# A minibinder against a bacterial ACT domain protein

The surface that this binder covers on its target, a bacterial ACT domain-containing protein, consists of an exposed strand edge, the helix beside it and several surrounding loops. The 63-residue minibinder lays its third strand along that edge and rests its own helix across the neighboring side chains.

Target sequence: MVITQLSISLDDTPGKTCALSELLGDEGINIRALSAVMHGEDNMVHIVPDQPKKAQDLLVSNGYEVITSEVIAVETPDHPGGITAVMRPLARAGIRIRFFYPMIGRILDNAVMILGVDNLDAAIDALKKEYINILEARPGLGIEQ

Starting binder: MERLLYEDDGFRIYADEFRDDDGEPTYVLVASYDGPPDDPNDQAAKLAALLEVMPELRRELRQ

Modelled complex:
Amino acid sequence: MVITQLSISLDDTPGKTCALSELLGDEGINIRALSAVMHGEDNMVHIVPDQPKKAQDLLVSNGYEVITSEVIAVETPDHPGGITAVMRPLARAGIRIRFFYPMIGRILDNAVMILGVDNLDAAIDALKKEYINILEARPGLGIEQ
Amino acid sequence: MERLLYEDDGFRIYADEFRDDDGEPTYVLVASYDGPPDDPNDQAAKLAALLEVMPELRRELRQ
Repeated sequence: MVITQLSISLDDTPGKTCALSELLGDEGINIRALSAVMHGEDNMVHIVPDQPKKAQDLLVSNGYEVITSEVIAVETPDHPGGITAVMRPLARAGIRIRFFYPMIGRILDNAVMILGVDNLDAAIDALKKEYINILEARPGLGIEQ
Repeated sequence: MERLLYEDDGFRIYADEFRDDDGEPTYVLVASYDGPPDDPNDQAAKLAALLEVMPELRRELRQ
């Protein structure tokens, strides 16, 4: 039920930022979701690749600083307030949402959101009790484990 | 408030700003695309767009 997010720490070194997307594209790695955080001079890019181990090995071998973390992919209703259906049971269970962002490319009639939480097992339990669909890496998302 | 930074053929990048009392603001950039899943080169171009808008946003904020 969990999927791997890679977080890449970038300074504003032009050569490394330009090469990142080319490396992944040239190796045939799909990026299912992406987000970024900017604070001061620091940049952190988040990606959910379809081949997380290959992507991690590739990026580390090319000098990037990479952190892995576990996230979940959650189907949300595709209407205003749809994310609230996910947020509410988590809040009632006392589970803090660290971040969320949508998947790139629609694979379901509803939206799919990448969700980072402070207590993954408790979040999965809370969402299942509300019959919220949590997508698996395979076969659902086509993501290698 | 969300600020649109990039748009091309249904692919969009928004920035949202978060401030604490006296720190540097944090910008969270979120990318969305409602089209069908595409091949790795198209996905790499989307990542490249994200990577390009980040320094552009920083330069605008310093002005």

Every structure here is computed, and every verdict on binding rests on a predicted score for the interface, not a measurement. Mutations are always in the binder, and each variant is compared with the parent, the best design up to that point.

## The helix face and its borders

Tyr33Arg+Met54Trp makes predicted binding far weaker. In the parent, binder Tyr33 lies against target Ile104 and pairs its backbone with Gly105, while binder Met54 nestles among target Ala36, Met38, Asn43 and Val45. The new arginine only grazes its loop, the tryptophan keeps just Met38, and the pose shifts. The rigid ring may be too bulky here, though either mutation could be responsible.

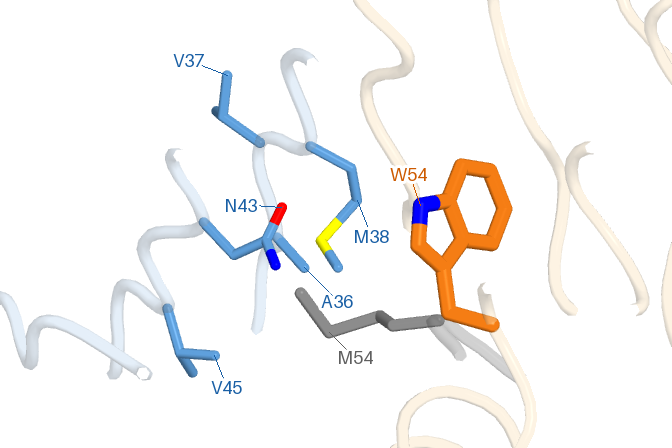
Met54Trp near target Ala36, Met38, Asn43 and Val45, with the old side chain gray, the new one orange and target residues blue. The close-ups each come from a single predicted structure, whose polar contacts are dashed; only those that persist from model to model count as bonds in the text.

Leu47Val leaves predicted affinity about the same, so the parent stays. The leucine, on the binder's helix, meets target Leu20, Ser21 and Ile31. Valine keeps Ser21 and trades the others for target Leu34, suggesting that this largely nonpolar patch can accommodate a smaller hydrophobic group.

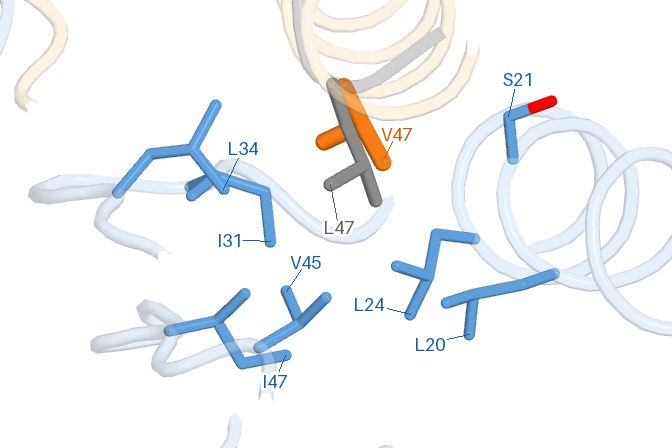
Leu47Val among target Leu20, Ser21, Ile31 and Leu34.

Asp38Ser+Ala44Leu comes out far behind in the prediction. Binder Asp38, in a loop, only brushes target Asn30, and serine finds no steady partner. Binder Ala44 sits against Ser21 of the target's helix, where leucine makes only glancing contact. Crowding may be to blame, since binder Asp34 also loses its salt bridge to target Arg106, but the mutations are not tested apart.

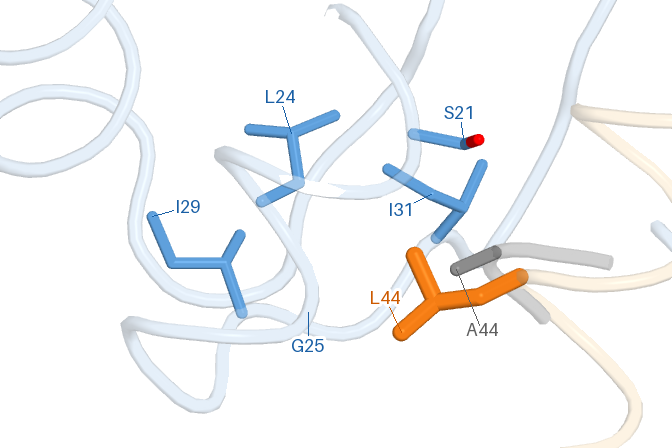
Ala44Leu beside target Ser21, Ile29 and Ile31.

## The loops and the start of the helix

With Lys46Arg, predicted affinity is lower. The lysine, on the binder's helix, leans on target Ile104, whereas arginine scarcely reaches it, and the salt bridge to target Arg106 disappears. Both residues are positive, so the difference probably lies in shape, with lysine's slender chain fitting better than a broad guanidinium group.

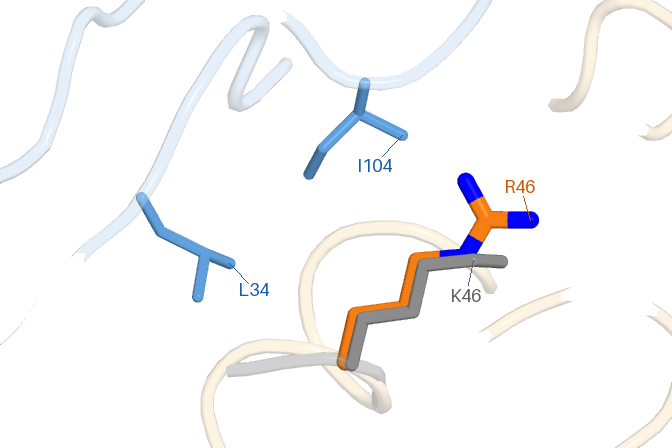
Lys46Arg next to target Leu34 and Ile104.

Asp34Ala is predicted to bind far worse. It removes the carboxylate that pairs this binder loop with target Arg106, and the variant can no longer be placed reliably on the target. That charge pair appears to anchor this end of the interface.

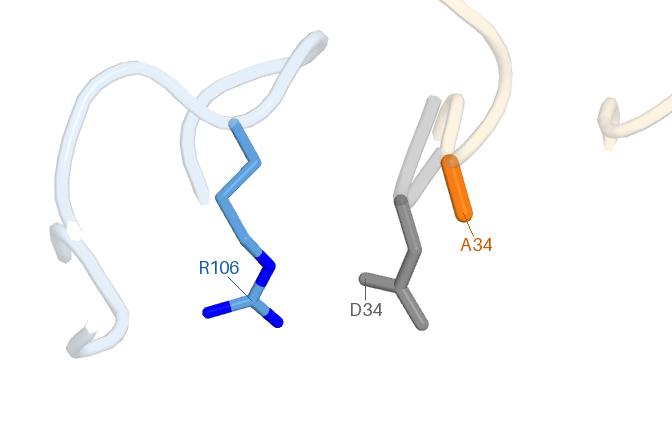
Asp34Ala near target Arg106, with the variant laid onto the parent's pose.

Pro40Glu+Ala48Gln is inferior by the score. Pro40, at the start of the binder's helix, rests on target Gly28, Ile29 and Asn30, while glutamate holds no lasting contact. Gln48 adds a hydrogen bond to target Ser21, which alanine hardly reaches, but binder Asp34 and Gly35 both let go of target Arg106.

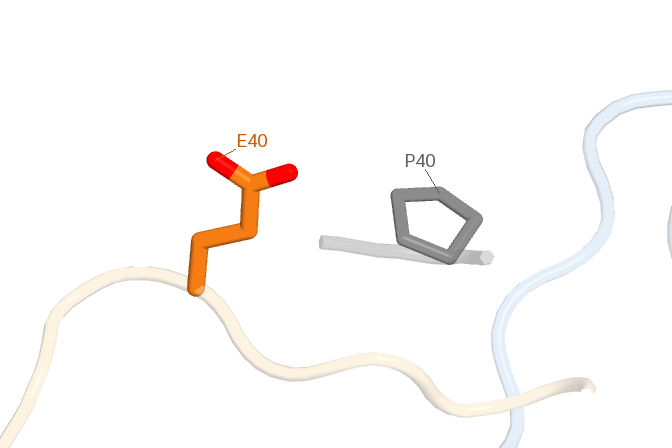
Pro40Glu in the double variant, with the parent laid onto the new pose and no target residue close enough to draw.

Pro40Glu alone also gives weaker predicted binding, so it can account for the previous loss without Gln48. The proline's packing and the links to target Arg106 vanish again, along with binder Tyr33's backbone bond to target Gly105. Proline probably supplies both a compact contact surface and the stiffness that positions the preceding loop.

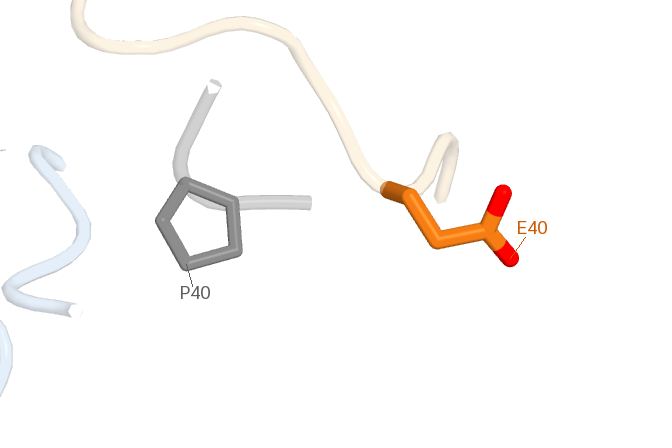
Pro40Glu alone, with the parent laid onto the new pose and no target residue near enough to show.

Next door, Asp39Pro falls behind in the prediction. The aspartate only skims target Asn30, and proline has no steady contact, yet the binder loop loses its backbone bonds to target Gly105 and Arg106. The effect is likely indirect: an aspartate just before a helix can cap it, whereas proline cannot do so in the same way and restricts the backbone.

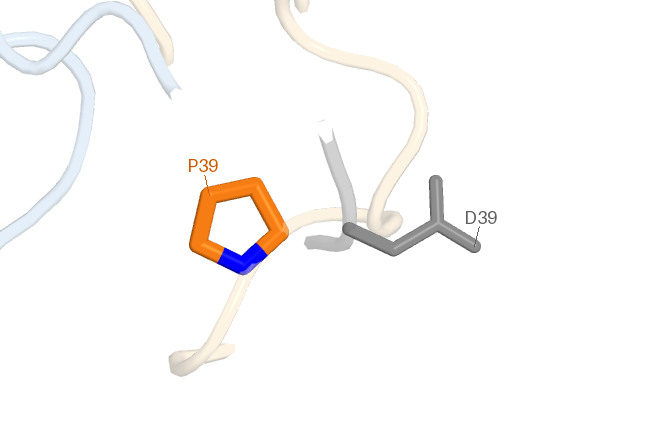
Asp39Pro, with the parent laid onto the new pose and no target residue within drawing range.

## The paired strands and the helix beside them

Predicted affinity is higher for Pro25Ala+Met54Leu. Pro25, on the binder's third strand, barely meets the target, while alanine makes a backbone hydrogen bond to target His39, perhaps helped by having the amide hydrogen that proline lacks. Leu54 keeps target Ala36 and Asn43 but gives up Met38 and Val45, which binder Tyr27 and Leu51 respectively pick up. The gain cannot be assigned to either mutation alone, and both carry forward in the new parent.

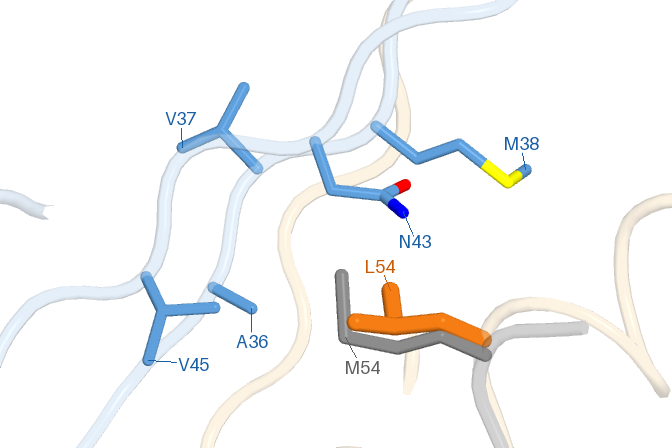
Met54Leu among target Ala36, Met38, Asn43 and Val45.

Leu29Met+Leu50Asp is far inferior by the score. In the parent, binder Leu29 bonds through its backbone to target Ser35 and Ala36 and packs against the latter, while binder Leu50 covers target Leu34, Ser35 and Ala36. The variant has no trustworthy pose. Burying a charge at position 50 is the likelier cause, though methionine may contribute.

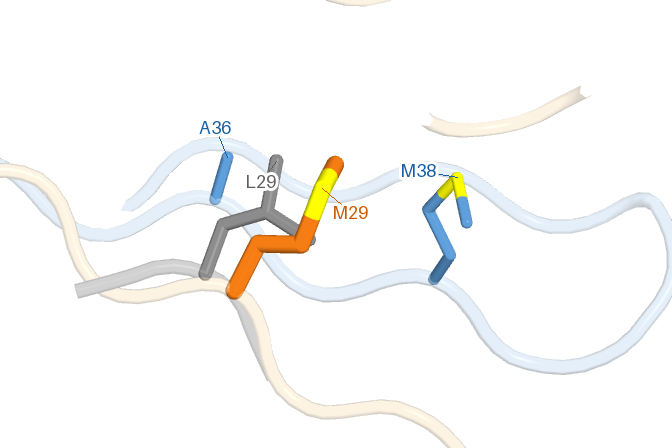
Leu29Met beside target Ala36 and Met38.

For Glu24Gln, predicted binding is far weaker. This binder strand position only grazes target His39 as glutamate, and His39 and Gly40 as glutamine. Binder Arg58 loses a hydrogen bond to the backbone of target Asp42. The missing negative charge may matter, but the contacts do not explain so large a drop.

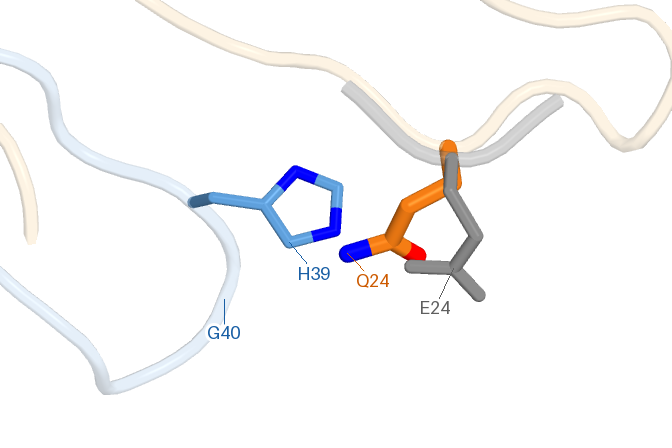
Glu24Gln near target His39 and Gly40.

## Along the length of the helix

Leu47Lys is predicted to bind far worse. In the current parent the leucine sits on target Ser21 and Ile31, and with lysine the binder's placement becomes uncertain. Given that valine is tolerated, the likely problem is a charged group in a mostly nonpolar site.

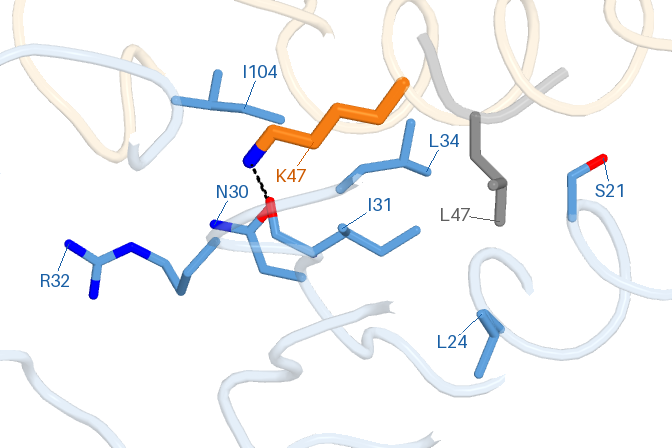
Leu47Lys with target Ser21, Leu24, Ile31 and Leu34.

Leu57Trp lowers predicted affinity by a large margin. The leucine, late in the binder's helix, contacts target Met38, and tryptophan yields no dependable complex. Both are hydrophobic, so size is the natural suspect: the indole may crowd the target or the binder's own strand.

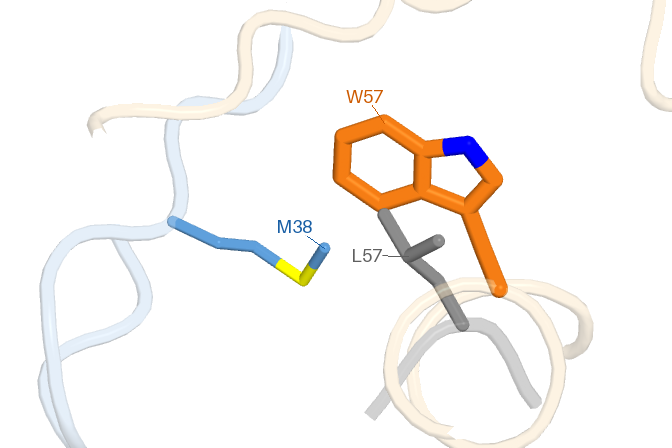
Leu57Trp next to target Met38.

Asp34Gln+Leu47Met comes out far behind in the prediction. It replaces both the binder's charged partner for target Arg106 and the leucine on target Ser21 and Ile31, and no convincing pose remains. The earlier alanine variant suggests that losing Asp34's charge is enough, so little can be concluded about methionine.

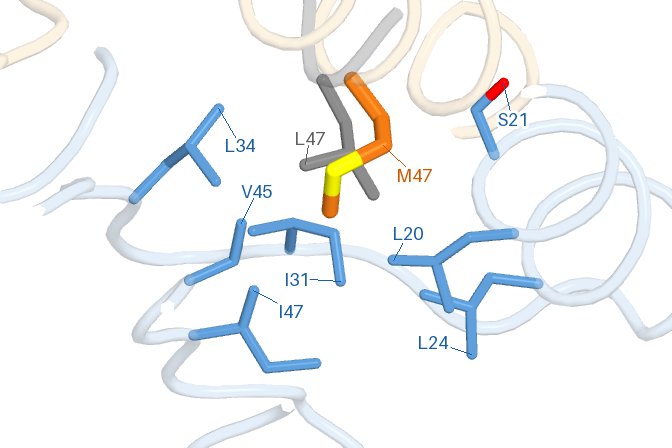
Leu47Met among target Leu20, Ser21, Ile31 and Leu34.

With Thr26Ile+Arg58Gln, predicted binding is weaker. Isoleucine on the binder's strand turns a hydrogen bond to target His39 into simple packing. Binder Arg58 forms a salt bridge with target Asp12, lies against Met38 and Glu41, and hydrogen-bonds to Asn43 and the backbones of Gly40 and Asp42; glutamine retains only Met38. Binder Asp20 gains a bond to target His39 as Ala25 loses its own. A shorter, neutral side chain plausibly suits this acidic corner less well, although the two mutations share the result.

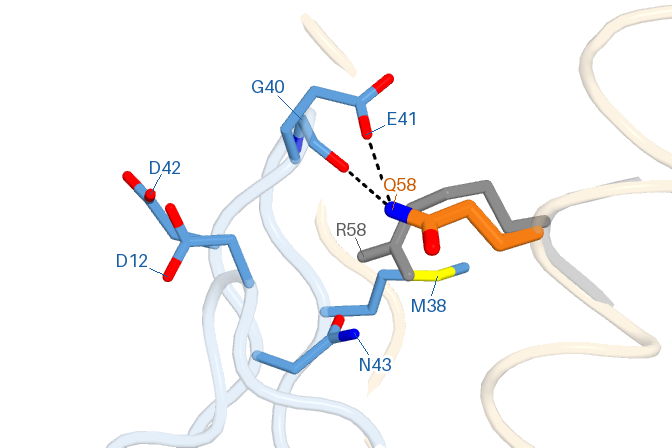
Thr26Ile's companion mutation, Arg58Gln, with target Asp12, Met38, Gly40, Glu41, Asp42 and Asn43.

Gln43Thr is superior by the score and becomes the parent. The glutamine, early in the binder's helix, touches and hydrogen-bonds to both target Asn30 and Ile31. Threonine keeps the packing on Ile31 and the bond to its backbone, and adds packing on target Ile104. Binder Asp38 now bonds to target Asn30 through its backbone, and binder Leu47 regains target Leu20. Threonine's hydroxyl and methyl seem well matched to a polar backbone flanked by isoleucines.

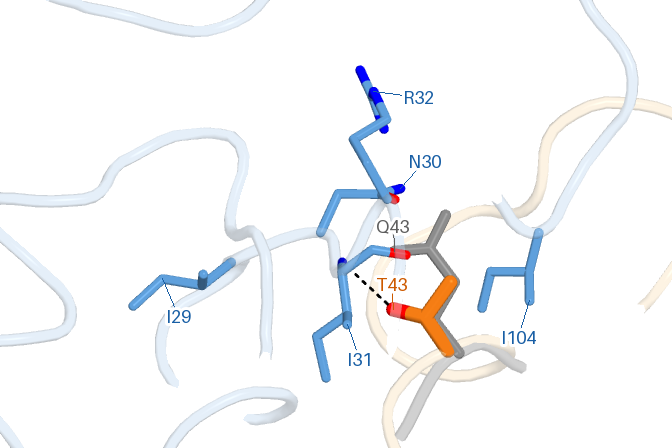
Gln43Thr among target Asn30, Ile31 and Ile104.

## The whole interface

The best design overall carries Pro25Ala+Gln43Thr+Met54Leu. Its predicted affinity is far higher than that of the starting binder, and its interface is modelled with confidence.

Final binder: MERLLYEDDGFRIYADEFRDDDGEATYVLVASYDGPPDDPNDTAAKLAALLEVLPELRRELRQ

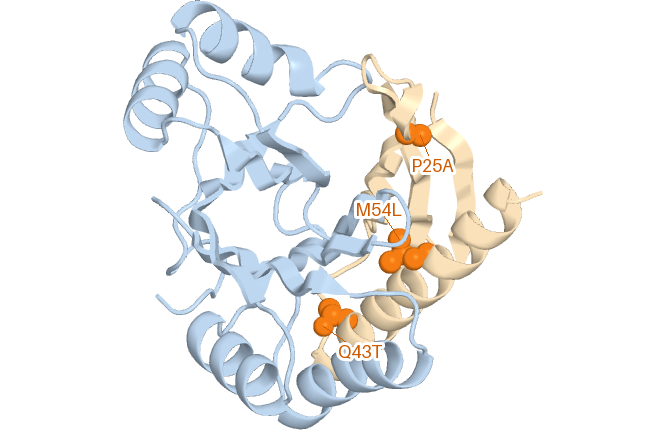
The final complex, with the target pale blue, the binder pale orange and side chains that differ from the start as orange spheres.

The predictions favor a binder strand that pairs with the target's edge from Ser35 to His39, using the backbones of positions 25, 27 and 29. Beside it they favor moderately sized hydrophobic side chains, with leucines at binder positions 47, 50, 51, 54 and 57, and valine an acceptable alternative at 47. Near the start of the binder's helix, the preferred residues are proline at 40, threonine at 43 and lysine at 46.

Complementary charges frame this core: binder Asp34 faces target Arg106 at one end, while binder Arg58 and Arg62 meet target Asp12 and Glu41 at the other. The predictions argue against neutralizing binder Asp34 or Glu24, placing proline at 39, or putting charges or bulky rings into the hydrophobic face. The clearest evidence on that face comes from lysine at 47 and tryptophan at 57, each tested alone.